Mutations in a minibinder against a Paenibacillus acyl carrier protein

A phenylalanine projecting from a glutamate-rich helix was the most distinctive residue of the site on the target, an acyl carrier protein from Paenibacillus. In the starting design, a 77-residue minibinder, the first two helices gathered around that ring, and the second continued toward another group of aromatic side chains. None of these binders was made or assayed, and all structures and binding effects were computed.

Target sequence: MLNETNAFERLKKVLAESLDIEPNDIQLNQKLFVDYTVESTETLEITFRLEQEFDLTMEDDEFWNIANLIANNGMYNGKFTEEAVQLIQSNFDISEDVIQSLDSPFSIYHHITINDLLKYTLKKTNNS

Starting binder sequence: RRRRERRRRLLRFLERLARGGRDPDYIERKVRLFLPIFRAFIRYFDNDDDDEDDIEELERLFQRVLRYLERRRRRRR

Predicted starting complex, target first:
Amino acid sequence: MLNETNAFERLKKVLAESLDIEPNDIQLNQKLFVDYTVESTETLEITFRLEQEFDLTMEDDEFWNIANLIANNGMYNGKFTEEAVQLIQSNFDISEDVIQSLDSPFSIYHHITINDLLKYTLKKTNNS
Amino acid sequence: RRRRERRRRLLRFLERLARGGRDPDYIERKVRLFLPIFRAFIRYFDNDDDDEDDIEELERLFQRVLRYLERRRRRRR
């Protein structure tokens, strides 16, 4: 069984190698796309390195593709539907108040944290 | 440009994976799955005048990856 502290140290290694940054600067509350200005192409490198490090399969529909998953039917009259909120919150620790303040499903990515990625990694590792 | 350098970094990374024995078919599948995500990111987050040029450049990068993987398959003979 993989504990959270050990998994976080391994995740730091993955992110440091993918983004060419110092692993000791990485904190769980940092926002992946805002604090590190990750480009979309770097998410593919992160995915391959994460799969190798943790021996898992990371499907793009579950984590990286969240905005496309809800783009068609996820908003109604400027508000996210209850189903969209639940889908977002299944993988991301974002309050409903913040979600309902967003002007687009794609604004979700500005709120994805390193902790969200860690928890997703632990979920995938524990289910294998 | 910084984006061009990051894209070249991705190309080199994928080539290293293939040289290191990662299945070329798996690499190709993952590249194809991420392409719609990359297009959406460029159009939504990259709000400048050359979005279509950036998308075309990304697609050329992916074609280089696919050609490299095909050459890798043939050279294993």

Every mutation was made in the binder. Each mutant was built from and compared with the template, meaning the best design up to that point.

Mutant 1. Phe13 to Ala appeared highly detrimental to predicted binding. In the template, this ring on helix 1 lay against target Glu45, Phe48 and Arg49. With only a methyl group left, the binder could not be placed reliably on the target, which suggested that the ring helped anchor the complex.

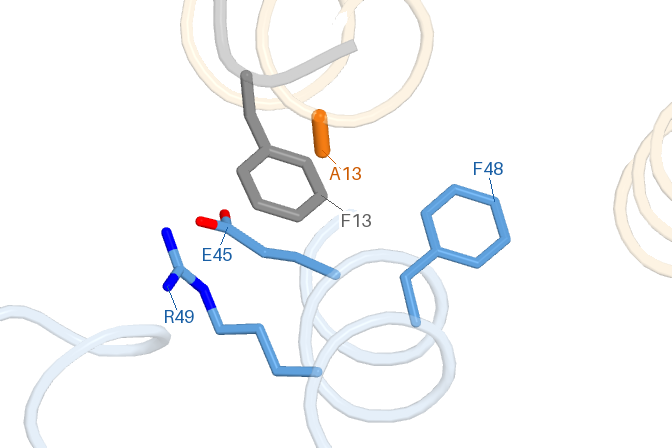
Phe13 to Ala beside target Glu45, Phe48 and Arg49, with the old side chain gray, the new one orange and the target's residues blue. The close-ups each come from a single predicted structure, whose polar contacts are dashed; only those that persist from model to model count as bonds in the text.

Mutant 2. For the Phe34 to Met variant, binding was expected to be weaker than the template's. Phe34, on helix 2, had touched target Thr43, Leu44, Thr47 and Trp64, whereas methionine reached only Trp64. A narrow, flexible chain probably could not span this surface as the broad ring had.

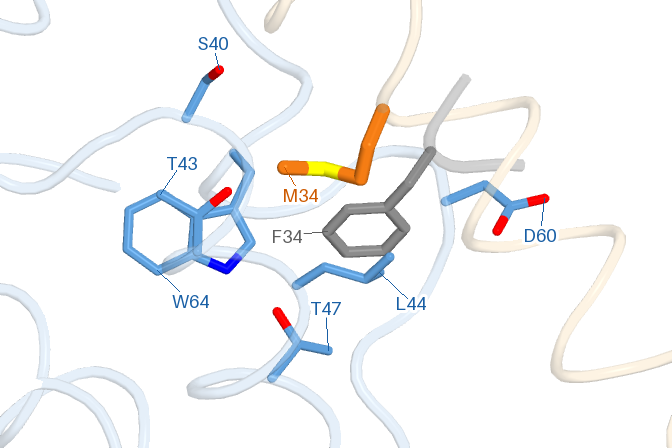
Phe34 to Met among target residues including Thr43, Leu44, Thr47 and Trp64.

Mutant 3. With Phe41 to Leu, predicted affinity rose relative to the template. Leucine at this helix 2 position kept the ring's partners, target Phe33, Ser40 and Tyr109. Elsewhere, binder Leu33 came against target Asp61, and the backbone of binder Pro36 formed a hydrogen bond to target Asn68. The smaller hydrophobic side chain may have let the helix settle more closely. This mutant became the template.

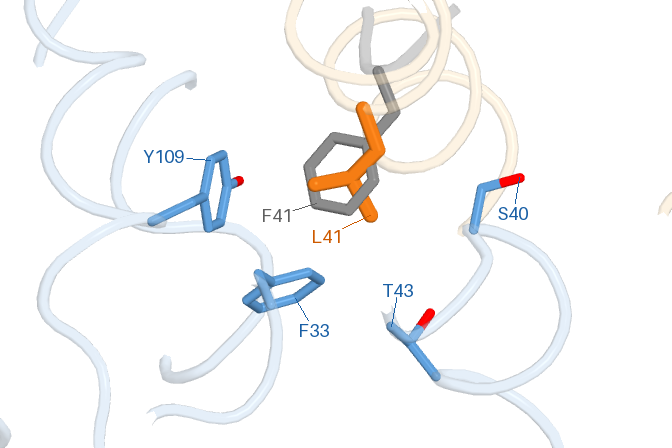
Phe41 to Leu with target Phe33, Ser40, Thr43 and Tyr109.

Mutant 4. Given Pro36 to Asn, the prediction was for diminished binding. The backbone hydrogen bond from this helix 2 position to target Asn68 gave way to a glancing contact. Binder Lys30 also exchanged its salt bridge with target Glu51 for one with Asp60. Proline restricts the backbone, so it may have held a local shape that presented its carbonyl to the target.

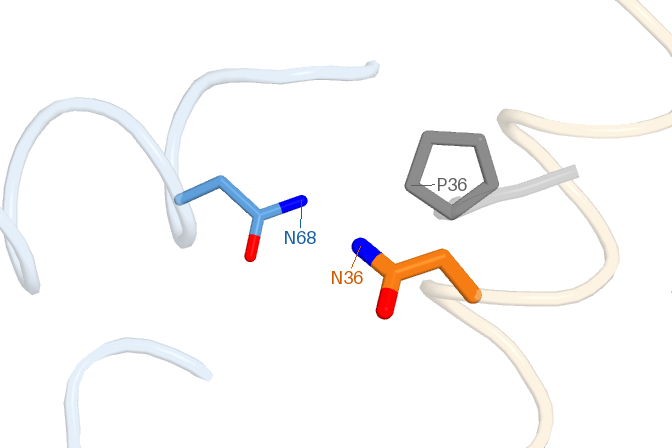
Pro36 to Asn next to target Asn68.

Mutant 5. Leu33 to Val, Phe38 to Val and Ile42 to Phe, all on helix 2, together appeared strongly detrimental to modelled binding. Val33 kept target Asp60 but lost Asp61, and Val38 kept target Ser40 and Thr41 but lost Leu44. Phe42 only grazed target Ser40, as isoleucine had. Valine's short reach and low helix propensity may have mattered, but no single mutation could be blamed.

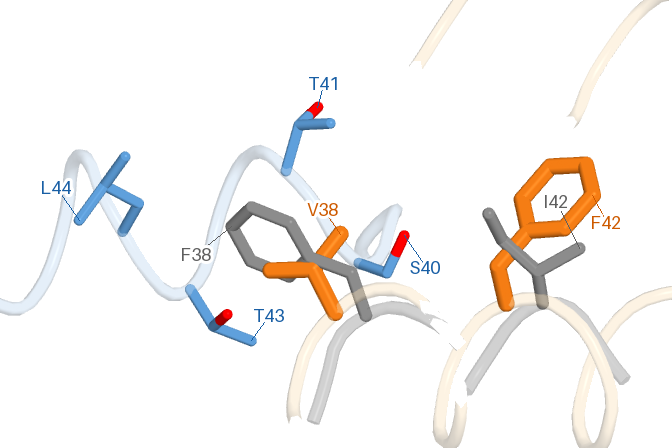
Phe38 to Val and Ile42 to Phe near target Ser40, Thr41, Thr43 and Leu44.

Mutant 6. For the Phe13 to Ile variant, expected binding was much weaker than the template's. Isoleucine stayed against target Glu45 but reached neither Phe48 nor Arg49, and binder Arg3 and Arg6 lost their contacts with target Glu39. Hydrophobic character alone seemed insufficient where a flat ring had met both an aromatic and an arginine side chain.

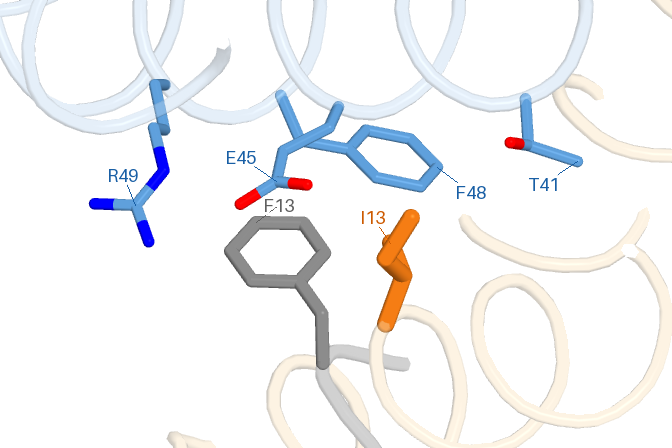
Phe13 to Ile with target Thr41, Glu45, Phe48 and Arg49.

Mutant 7. With Tyr26 to Lys, Leu33 to His and Ile37 to Leu, computed affinity fell sharply. No dependable bound arrangement emerged. In the template, Tyr26 had rested on target Phe48, Glu51 and Thr57 and hydrogen-bonded to Glu51, while Leu33 had met target Asp60 and Asp61, and Ile37 had met target Trp64 and Asn65. A long stretch of the helix 2 contact face had changed at once, so the cause remained unresolved.

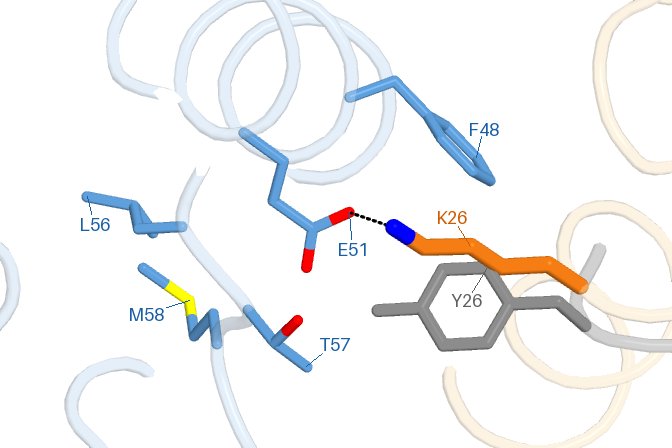
Tyr26 to Lys among target residues including Phe48, Glu51, Thr57 and Met58.

Mutant 8. Given Phe38 to Gln, binding was predicted to diminish. The ring had covered target Ser40, Thr41 and Leu44. Glutamine left Leu44 and instead made hydrogen bonds to the target's Ser40 and Thr43 and to the backbone of its Ser40 and Thr41. Those bonds perhaps failed to repay the cost of taking an amide out of water and giving up nonpolar surface.

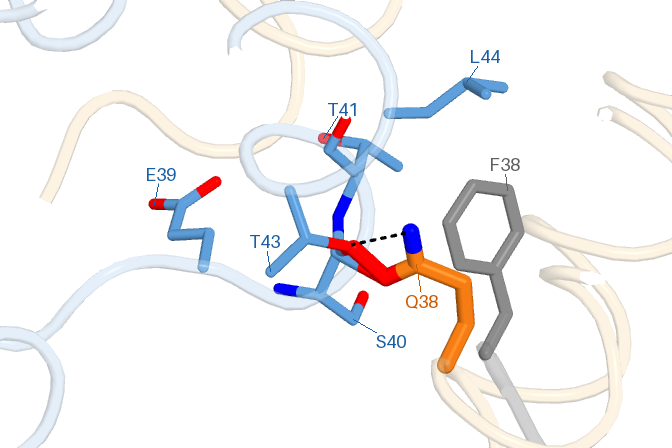
Phe38 to Gln near target Glu39, Ser40, Thr41, Thr43 and Leu44.

Mutant 9. Phe13 to Met appeared very damaging to predicted binding. Methionine reached target Glu45 and Phe48 but missed Arg49, and binder Arg3 lost touch with target Glu39. As with alanine and isoleucine, the result pointed to a need for the rigid aromatic face, which a flexible chain could not reproduce.

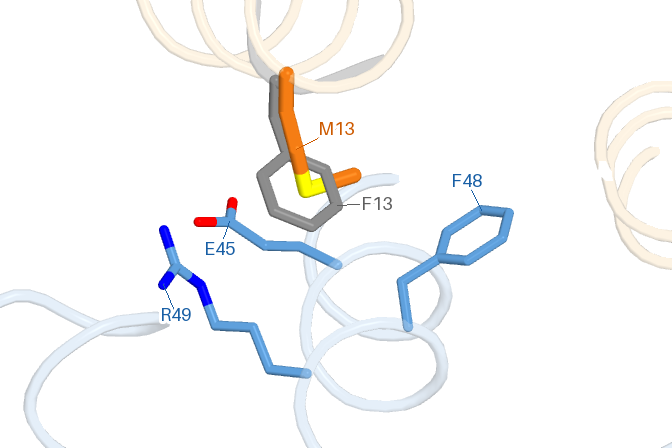
Phe13 to Met beside target Glu45, Phe48 and Arg49.

Mutant 10. For the variant combining Tyr26 to Phe, Leu41 to Asn and Tyr44 to His, binding was expected to be far weaker than the template's. Lacking the hydroxyl, Phe26 lost the hydrogen bond to target Glu51 and touched only Phe48. Asn41 retained only target Tyr109. Farther along helix 2, Tyr44 had met target Phe106, Ser107 and His110, but histidine kept just Phe106. Every mutated position gave up contacts, and their shares of the loss could not be separated.

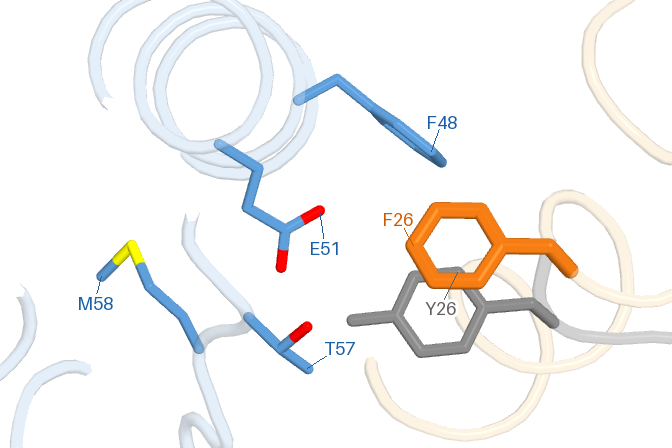
Tyr26 to Phe with target Phe48, Glu51, Thr57 and Met58.

Mutant 11. With Phe34 to Asn, modelled affinity dropped far below the template's. Phenylalanine had bridged target Thr43, Leu44, Thr47, Asp61 and Trp64, of which asparagine touched only Leu44. The penalty was larger than methionine's had been on the earlier template, consistent with a pocket that wanted both bulk and a nonpolar surface.

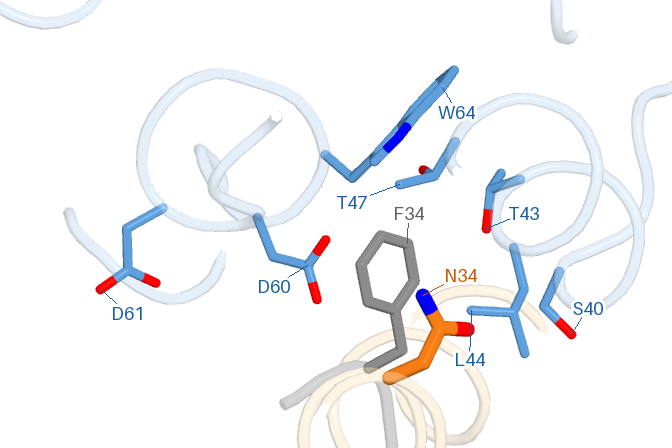
Phe34 to Asn among target residues including Thr43, Leu44, Thr47, Asp61 and Trp64.

Mutant 12. Given Arg3 to Tyr, Leu10 to Ile and Phe38 to Met, the prediction was for improved binding. On helix 1, Tyr3 lay against target Glu39 as arginine had, and Ile10 added target Glu45 to its existing partners, Thr41 and Leu44. Met38 kept target Ser40 and Thr41 while releasing Leu44, so that contact at position 38 was apparently dispensable. Binder Arg7 took over the salt bridge to target Glu39 from binder Arg6, which gained a hydrogen bond to the backbone of target Thr37. The credit belonged to the set, and all three mutations were carried into the new template.

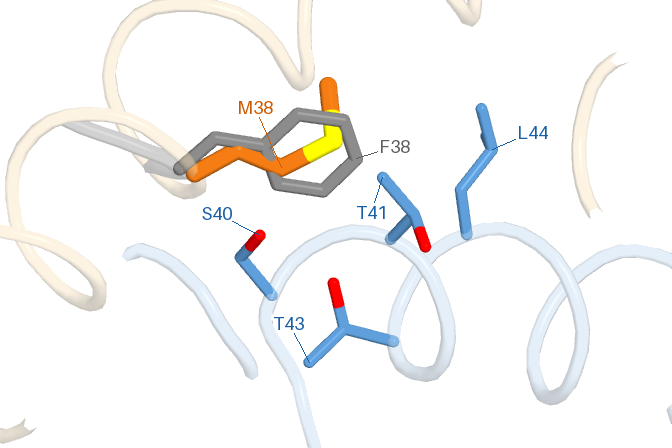
Phe38 to Met near target Ser40, Thr41, Thr43 and Leu44.

Mutant 13. Phe13 to Met, Phe34 to His and Pro36 to Asn jointly appeared detrimental to predicted binding. Met13 lost target Phe48, and Asn36 no longer held target Asn68. His34 hydrogen-bonded to target Thr43 and stayed against Leu44 and Trp64, but lost Thr47 and Asp61. The decline was milder than Met13 alone had produced earlier. New salt bridges from binder Arg6 and Arg9 to target Asp20 may have cushioned it, though that was uncertain.

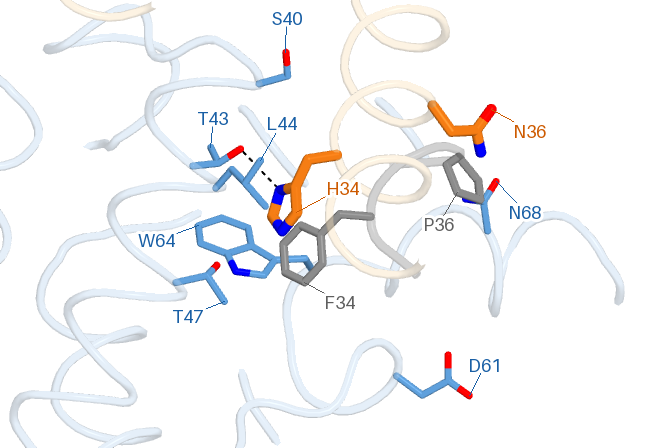
Phe34 to His and Pro36 to Asn with target residues including Thr43, Leu44, Trp64 and Asn68.

Mutant 14. For the Phe45 to Leu variant, expected binding was on par with the template's. Leucine at this helix 2 position preserved the contacts with target Phe33, Tyr109 and His110, although neighboring binder Tyr44 let go of His110. This aromatic patch seemed to accept a hydrophobic partner with or without a ring. The template kept Phe45.

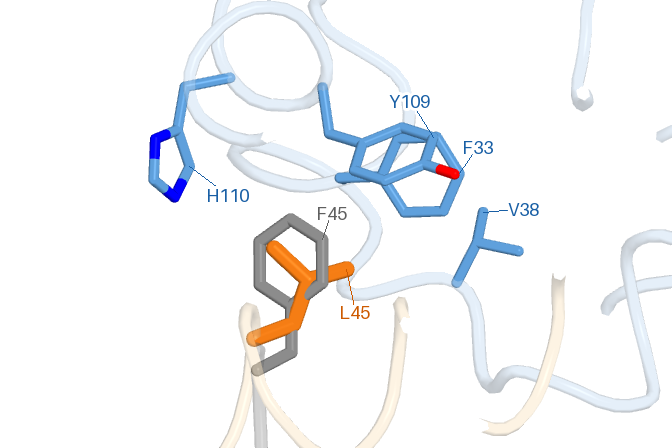
Phe45 to Leu with target Phe33, Val38, Tyr109 and His110.

Mutant 15. With Phe13 to Met, Phe34 to His and Ile37 to Leu, predicted affinity fell steeply. Met13 this time touched all of the ring's partners, target Glu45, Phe48 and Arg49. His34 made hydrogen bonds to target Thr43 and the Leu44 backbone but again lost Thr47 and Asp61, while Leu37 kept target Trp64 and lost Asn65. The loss fit the earlier results at positions 13 and 34, and the effect of Leu37 itself stayed unknown.

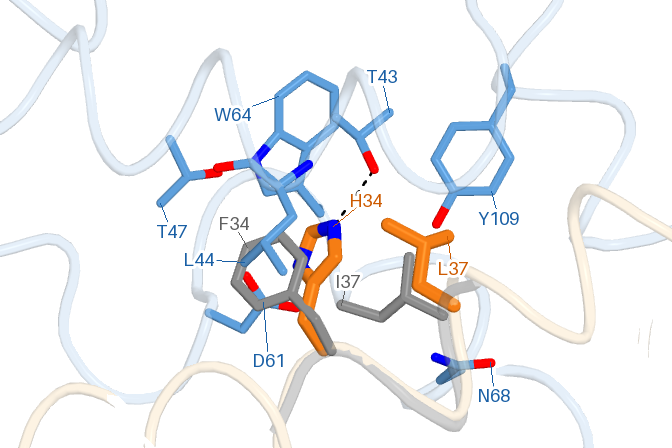
Phe34 to His and Ile37 to Leu with target residues including Thr43, Leu44, Thr47 and Trp64.

Mutant 16. Given Tyr3 to Arg, Leu11 to Glu and Tyr44 to Gln, computed binding was greatly diminished. Arg3 did not hold the tyrosine's contact with target Glu39, and binder Arg6 lost its bonds to target Thr37 and Glu42. Gln44 kept target Phe106 and a hydrogen bond to His110 but lost Ser107. Position 11 had no lasting target contact before or after, so any harm from glutamate was presumably indirect, perhaps through the packing of the binder's own helices.

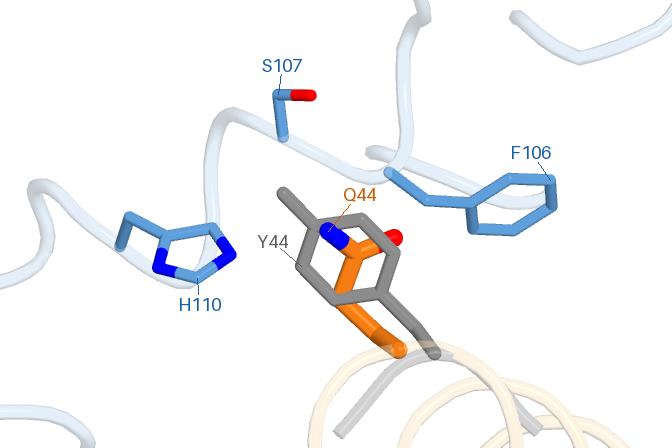
Tyr44 to Gln beside target Phe106, Ser107 and His110.

Mutant 17. Tyr44 to Gln alone appeared inconsequential for predicted binding. Glutamine touched only target Phe106, giving up the tyrosine's packing and hydrogen bonds with target Ser107 and His110. Those interactions evidently added little, so the decline in mutant 16 more likely involved Arg3, Glu11 or the combination. The template kept Tyr44.

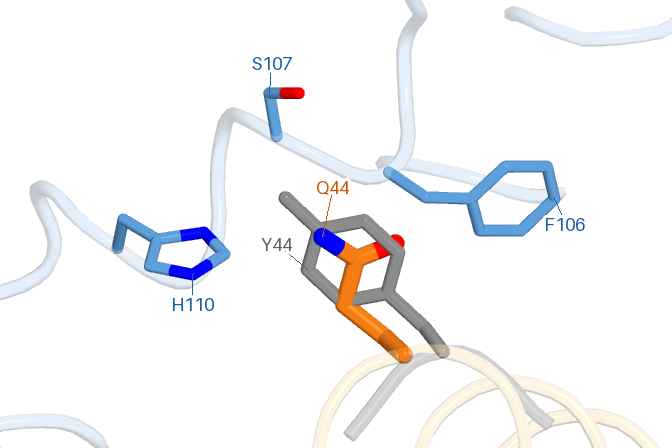
Tyr44 to Gln, as a single mutation, beside target Phe106, Ser107 and His110.

Mutant 18. For the Phe13 to Met variant of the current template, binding was expected to be much weaker. Methionine again met target Glu45 and Phe48 without reaching Arg49. Binder Arg6 lost its hydrogen bond to target Thr37, and binder Arg7 its salt bridge to target Glu39. The gains from mutant 12 had apparently not relieved the need for the ring.

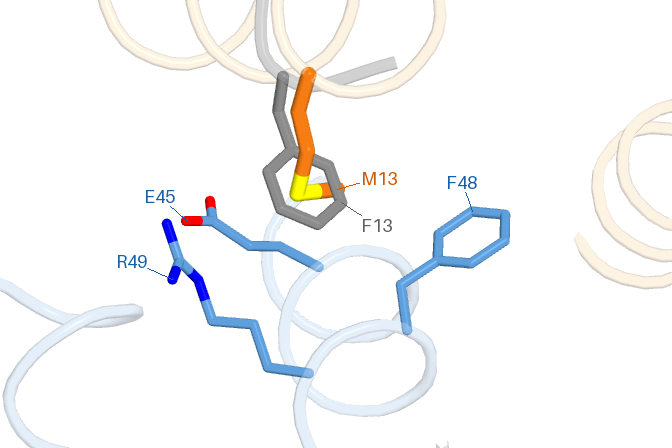
Phe13 to Met with target Glu45, Phe48 and Arg49.

The best design overall was mutant 12, which differed from the start by Arg3 to Tyr, Leu10 to Ile, Phe38 to Met and Phe41 to Leu. Its complex was modelled with confidence, and its predicted binding was far better than the starting design's.

Final binder sequence: RRYRERRRRILRFLERLARGGRDPDYIERKVRLFLPIMRALIRYFDNDDDDEDDIEELERLFQRVLRYLERRRRRRR

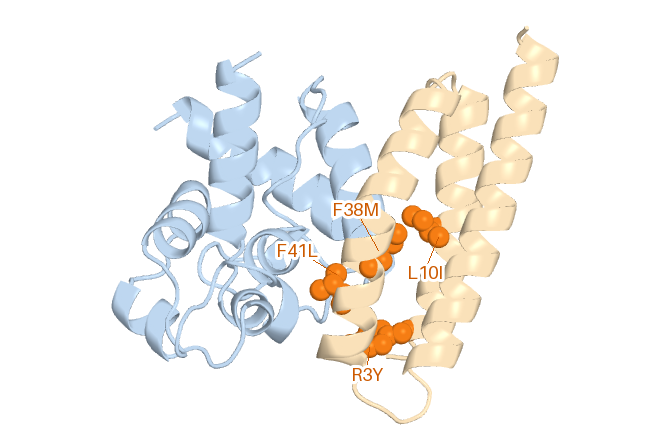
The whole final complex, with the target pale blue, the binder pale orange and the side chains that differ from the start as orange spheres.

For this target, the predictions favored two phenylalanine anchors on the binder: Phe13 against target Glu45, Phe48 and Arg49, and Phe34 across target Thr43, Leu44, Thr47 and Trp64. Every design that replaced either ring was predicted to bind less well, even when the replacement added hydrogen bonds.

Along helix 2, the predictions favored Pro36 over asparagine beside target Asn68, and leucine over phenylalanine at position 41 against target Phe33 and Tyr109. Position 38, over target Ser40 and Thr41, seemed to want a sizable nonpolar side chain, either phenylalanine or methionine. Binder Tyr26 and Ile37 looked worth keeping, although they were only changed alongside other residues, as were Tyr3 and Ile10. Binder Arg6, Arg7, Arg9, Arg22 and Lys30 paired with target glutamates in the final model, but their importance was not tested directly. There was more latitude near target His110, where Gln44 or Leu45 on the binder each left predicted binding about level.

The changes to avoid, according to these predictions, were aliphatic substitutes for Phe13, thinner or polar substitutes for Phe34, and trading nonpolar packing for an amide at position 38.